Interviewer: The target is a peptidase S24/S26A/S26B/S26C domain-containing protein from Burkholderiales.

Target sequence: MFGLGAPSPFDRNVVPAEIGRRKIPVISYVQAGRMTEMRTPFSPSDVFEYLMTDLDLSDRAFALEIRGKSMEPEFREGDHAIFEPAVPARPGDYVVAKNGGDEATFKKYRPRGISATGQEIFELSPLNDDFPTLRSDTQQLTVIAVLVEHRRYIRR

Starting nanobody, numbered sequentially along its chain: QVQLVESGGGLVQAGGSLTLSCVASGRTFIIYAMGWFRQAPGKEREFVAAISTSSGYTNYADSVKGRFTISRDDAKNTVYLQMNSLKPEETAVYYCAALLFPNLGSRNNPYGYWGQGTQVTVSS

Designer: All structures and outcomes here are a model's predictions rather than measurements, and real binding may differ.

Interviewer: The first mutant combines I30S in CDR1 with L99I and R107F in CDR3. How does it fare?

Designer: It ranks lower than the starting sequence, which stays the parent. The binder's Ile30 rests against target Pro88, while its Leu99 and Arg107 have no steady partners. Serine may give up that nonpolar contact, but the mutant cannot be placed reliably, so no single substitution can be blamed.

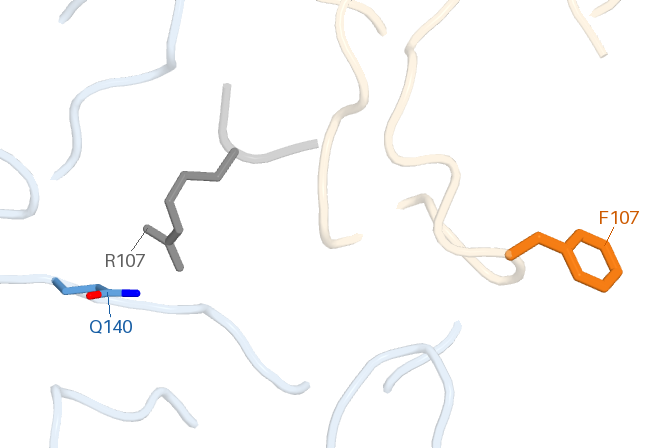
R107F near target Gln140, overlaid on the earlier pose, with the old side chain gray, the new one orange and the target blue. Here and below, any dashes link polar atoms that lie close in one sampled model; a bond that most other predictions lack is treated as absent in the text.

Interviewer: What about Y57F, in CDR2?

Designer: Computed binding is essentially unchanged, so the parent stays. The binder's Tyr57 lies along target Arg112, Gly113 and Ile114, whereas phenylalanine covers Pro111, Arg112 and Gly113. The binder's Tyr32 also loses its hydrogen bond to the backbone of target Ala89. The hydroxyl at position 57 seems dispensable.

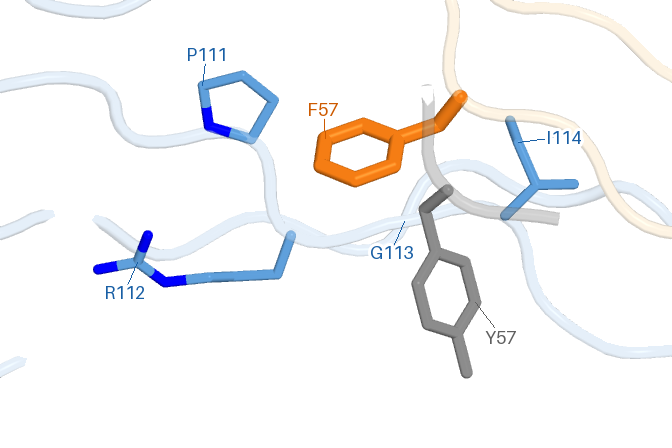
Y57F with target Pro111, Arg112, Gly113 and Ile114.

Interviewer: And L104I, in CDR3?

Designer: It ranks about level and is not kept. Neither side chain makes lasting contact with the target, which probably explains the indifference, although the binder's Tyr57 slips off target Ile114.

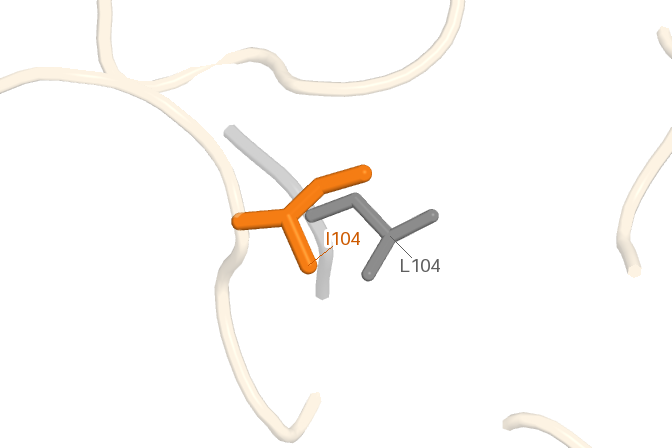
L104I, with no target residue near enough to draw.

Interviewer: What happens with A33R in CDR1 plus A50W and Y57N in CDR2?

Designer: That mutant is far inferior by the score. In the parent, the binder's Ala33 and Ala50 just graze target Ile114. Much bulkier side chains could crowd that spot, while asparagine removes the ring lying along the target strand. These are guesses, since the mutant has no dependable placement.

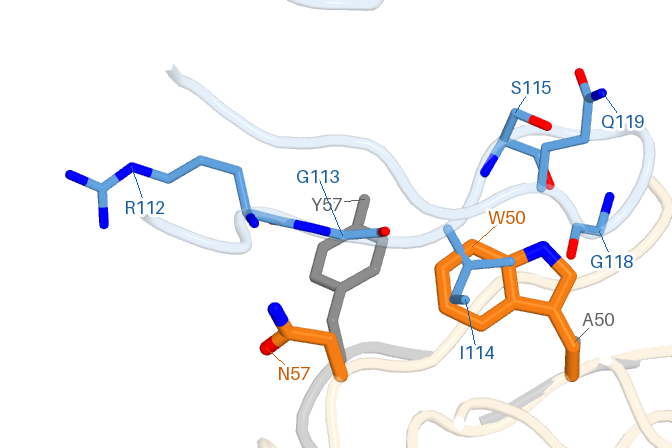
Y57N and A50W overlaid on the earlier pose, beside target Arg112 to Ser115, Gly118 and Gln119.

Interviewer: What does S54R do in CDR2?

Designer: It is expected to reduce affinity. The binder's Ser54 only brushes target Pro91 and Glu120. Arginine brings a positive charge close to target Arg90, and repulsion between them is the likely cost.

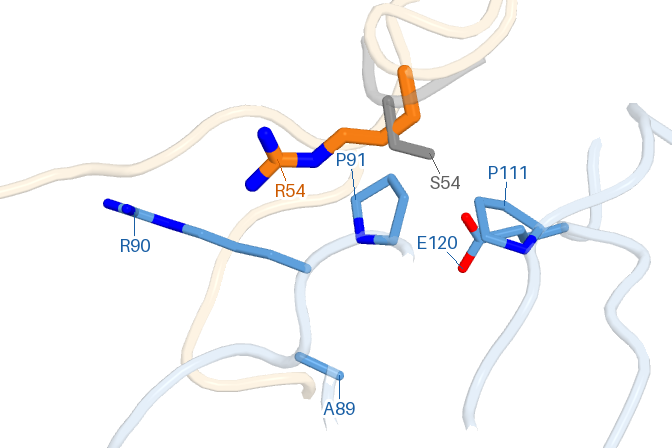
S54R with target Ala89, Arg90, Pro91, Pro111 and Glu120.

Interviewer: Take Y57L in CDR2 with R107Y and P110D in CDR3.

Designer: Computed binding drops sharply. The binder loses the Tyr57 ring from target Arg112 to Ile114, and Pro110, which sits against target Gln119, becomes a charged, more flexible residue. Either could matter, as could replacing the binder's unengaged Arg107, but the predicted complex is too uncertain to tell.

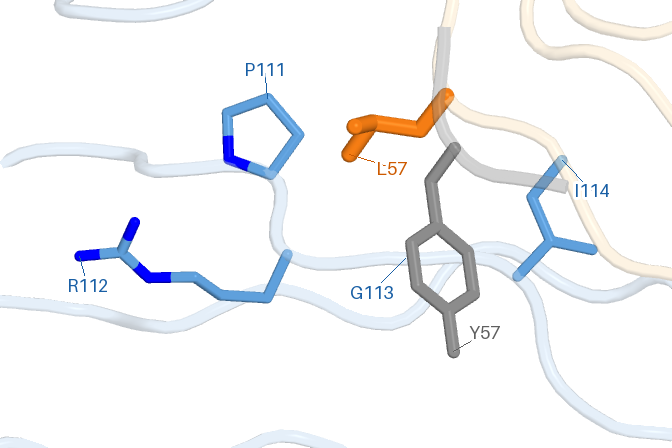
Y57L beside target Pro111 to Ile114.

Interviewer: How about A33V in CDR1 with S52G and S54A in CDR2?

Designer: This mutant ranks higher and becomes the parent sequence. The binder's Val33 presses against target Ile114, which alanine hardly reached. Its Gly52 gives up serine's hydrogen bond to target Glu120 and only skims Ile114, while its Ala54 settles against target Arg90.

The pose shifts too. Binder Ile30 gains target Ala86 and Val87 as Phe101 leaves them, binder Tyr32 leans on target Ala89, and binder Tyr57 comes off Ile114. A closer nonpolar fit may be the benefit, but the substitutions share the credit.

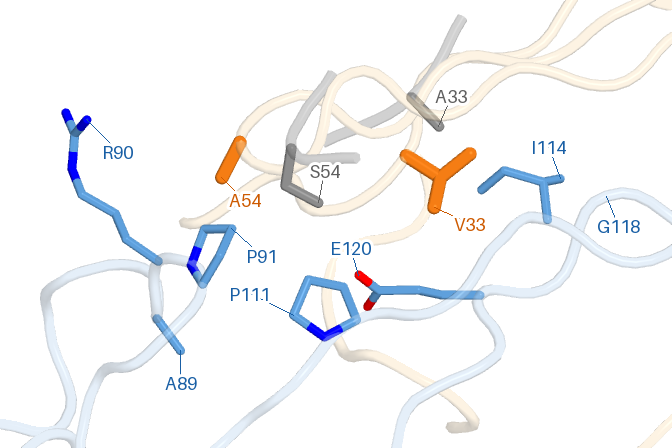
S54A and A33V with target residues including Arg90, Pro91, Ile114 and Glu120.

Interviewer: From that parent, what do N59I in CDR2 and P102T and L104Y in CDR3 give?

Designer: A far lower rank, with no trustworthy pose. In the parent, binder Asn59 hydrogen-bonds to the backbone of target Ile114 and Ser115, which an isoleucine side chain cannot do. Binder Pro102 nestles against target Phe122 and Val143, and binder Leu104 grazes target Thr142. Losing those bonds or the proline's rigidity could hurt, though the effects cannot be separated.

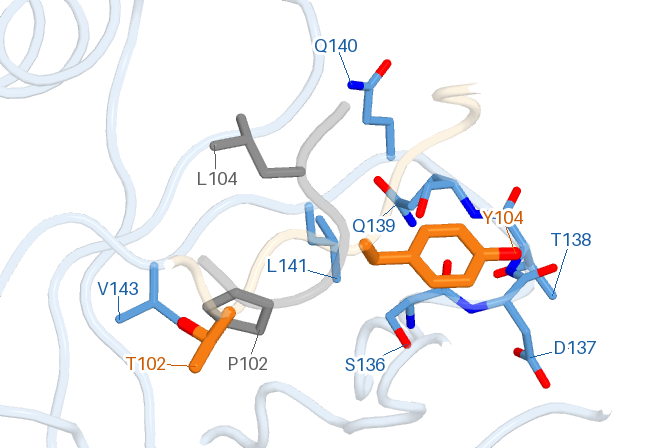
L104Y and P102T overlaid on the earlier pose, near target Ser136 to Leu141 and Val143.

Interviewer: What about Y32N alone, in CDR1?

Designer: It is expected to enhance affinity greatly, and it is carried forward as the new parent. The binder's Tyr32 lay against target Ala89 and bonded to its backbone. Asn32 instead hydrogen-bonds to target Glu120, a carboxylate well suited to an amide donor.

The binder also repositions. Its Ile30 leaves target Ala86 to Pro88, its Phe29 takes over Pro88 and makes a backbone hydrogen bond to target Arg90, and its Ala50 meets target Ile114. The gain belongs to this substitution, but may come as much from the new seating as from its own bond.

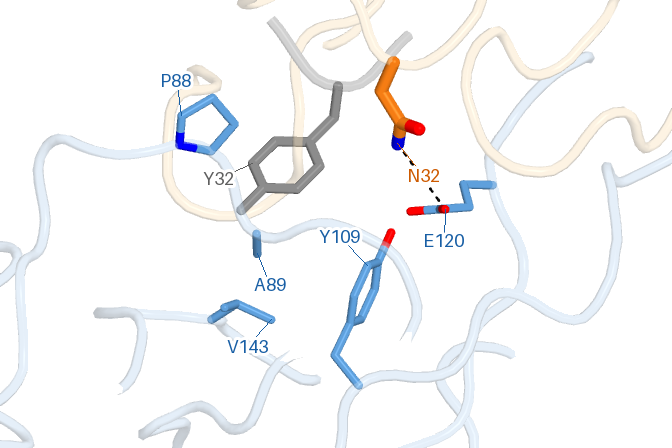
Y32N with target Pro88, Ala89, Tyr109, Glu120 and Val143.

Interviewer: How do L99V, P102G and Y111R, all in CDR3, compare with that?

Designer: They are far inferior by the score. The binder's Pro102 fitted against target Ala89, Tyr109 and Val143, whereas glycine makes a backbone-to-backbone bond with target Leu141. Binder Tyr111 rested on target Gly118 and bonded to its backbone, but arginine finds no stable partner. Position 99 stays marginal.

In the shifted pose, binder Phe29 moves to target Pro85 and Ala86 and loses its Arg90 bond, binder Ala50 leaves target Ile114, and binder Arg27 nears the like-charged target Arg60. The loop may have lost its anchors.

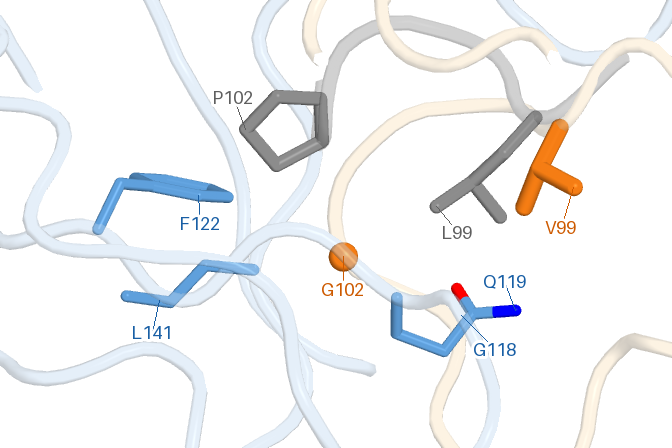
P102G and L99V with target Gly118, Gln119, Phe122 and Leu141, the old binder overlaid on the new pose.

Interviewer: And F101L, L104N and Y111W in the same loop?

Designer: Computed binding goes down steeply. The binder's Phe101 spans target Pro88, Ala89 and Arg90, while leucine scarcely reaches Pro88. Binder Leu104, by now against target Ala86 and Pro88, becomes an asparagine with no steady contact. Binder Trp111 still covers target Gly118, but without the hydrogen bond.

The pose moves, costing binder Phe29 its Arg90 bond and Tyr57 its contact with target Ile114, while binder Ala54 trades target Pro91 for Arg90. Thinner nonpolar coverage of the target loop plausibly contributes.

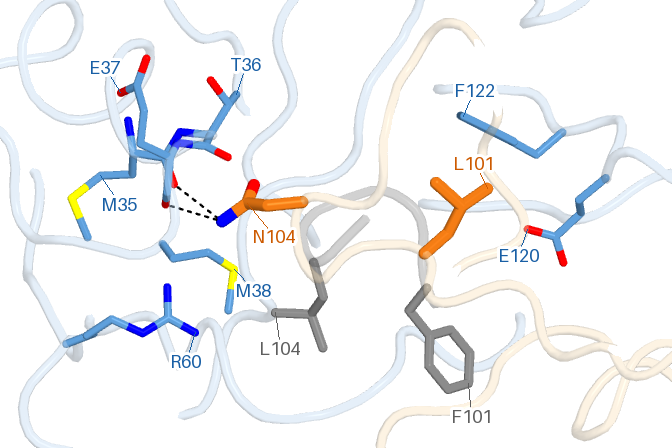
L104N and F101L with target residues including Met35, Met38, Glu120 and Phe122, the old binder overlaid on the new pose.

Interviewer: What does I51V change in CDR2?

Designer: The rank is about the same, and the parent is retained. Both side chains make only glancing contact with target Ile114, so trimming a methyl group seems to matter little.

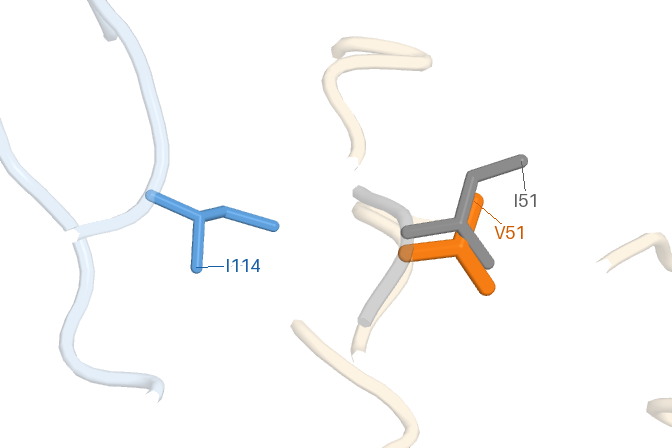
I51V beside target Ile114.

Interviewer: Consider G52E and S55A in CDR2 with Y111D in CDR3.

Designer: These are expected to reduce affinity considerably. The binder's Glu52 reaches target Ile114, but brings a negative charge near target Glu120. Its Ala55 loosens serine's contact with target Pro111, and its Asp111 loses tyrosine's hold on target Gly118. Binder Leu104 gains target Val87, which apparently cannot offset the likely repulsion and lost contacts.

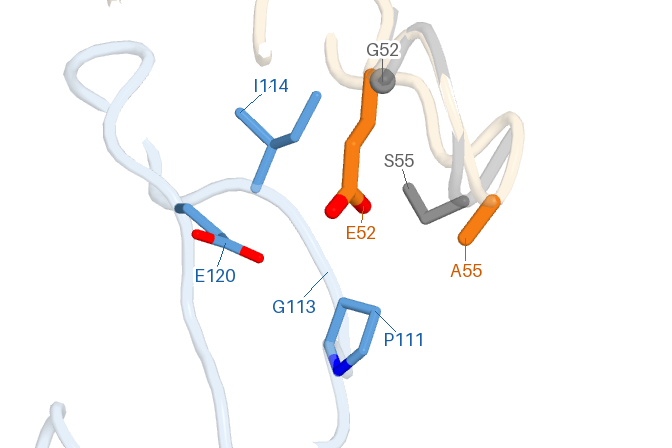
G52E and S55A with target Pro111, Gly113, Ile114 and Glu120.

Interviewer: What about N59W, in CDR2?

Designer: It ranks lower. Tryptophan spreads over target Ile114, Ser115 and Ala116, but gives up asparagine's hydrogen bonds to the Ile114 and Ser115 backbone. The binder's Phe29 also loses its bond to target Arg90. This strand seems to reward a polar partner more than extra surface.

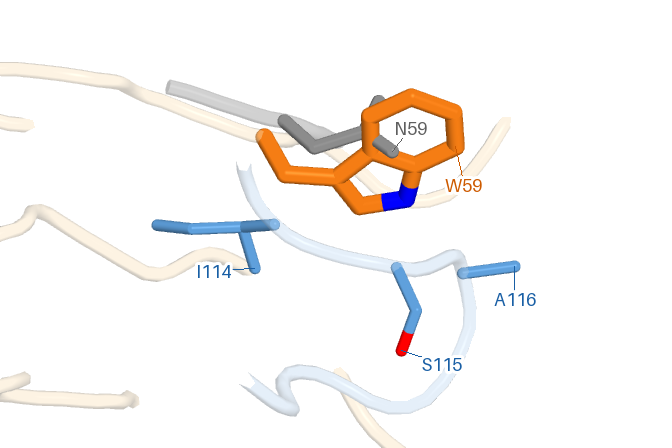
N59W with target Ile114, Ser115 and Ala116.

Interviewer: And F29R in CDR1, A54N in CDR2 and N103G in CDR3?

Designer: Computed binding falls a long way. The binder's Arg29 hardly meets target Pro88 and lacks the Arg90 bond, and its Asn54 swaps alanine's snug contact with target Pro91 for faint ones along Ala89 to Pro91. Binder Asn103 bonded to the backbone of target Pro85, Val87 and Ala89 and touched Val143, whereas glycine only brushes Pro85. All these losses fall on the same target loop, and their shares are unknown.

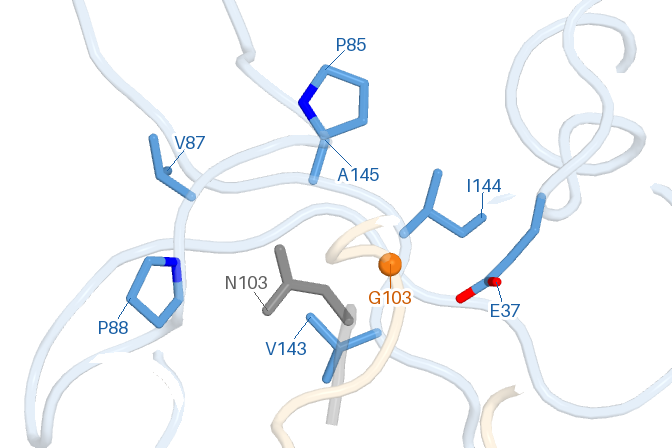
N103G with target residues including Pro85, Val87, Pro88 and Val143.

Interviewer: Which design is best overall?

Designer: The one carrying Y32N, A33V, S52G and S54A, which ranks far higher than the start and has a confidently predicted interface.

Final sequence: QVQLVESGGGLVQAGGSLTLSCVASGRTFIINVMGWFRQAPGKEREFVAAIGTASGYTNYADSVKGRFTISRDDAKNTVYLQMNSLKPEETAVYYCAALLFPNLGSRNNPYGYWGQGTQVTVSS

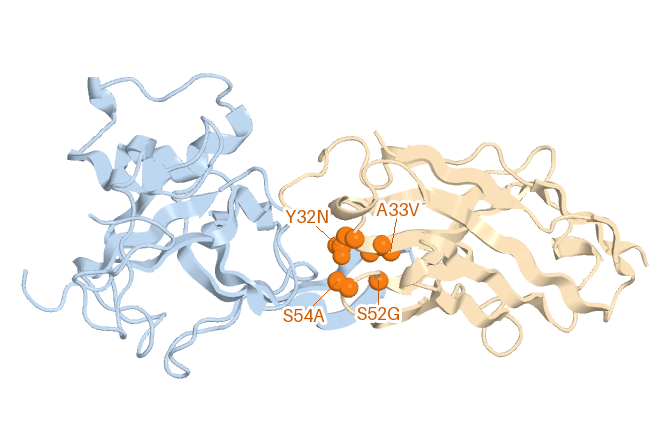
The final complex, with the target pale blue, the binder pale orange and the side chains changed from the start as orange spheres.

Interviewer: What does this target want from a binder?

Designer: At the target's Pro85 to Pro91 loop, the predictions favor nonpolar cover from binder Phe29, Ala54, Phe101, Pro102 and Leu104, with Asn103 bonding to the backbone. Along target Pro111 to Ser115, they favor an aromatic ring at binder position 57, Ser55 beside it, compact Val33, Ala50 and Gly52, and Asn59 for backbone bonds. Binder Phe47, Pro110 and Tyr111 cover target Ala116 to Gln119, and binder Asn32 pairs with target Glu120.

Single substitutions give the clearest support to asparagine at binder positions 32 and 59, while most other preferences are inferred from combined changes or contacts alone. The predictions argue against positive charge near target Arg90, probably against negative charge near target Glu120, and against trading backbone hydrogen bonds for bulk.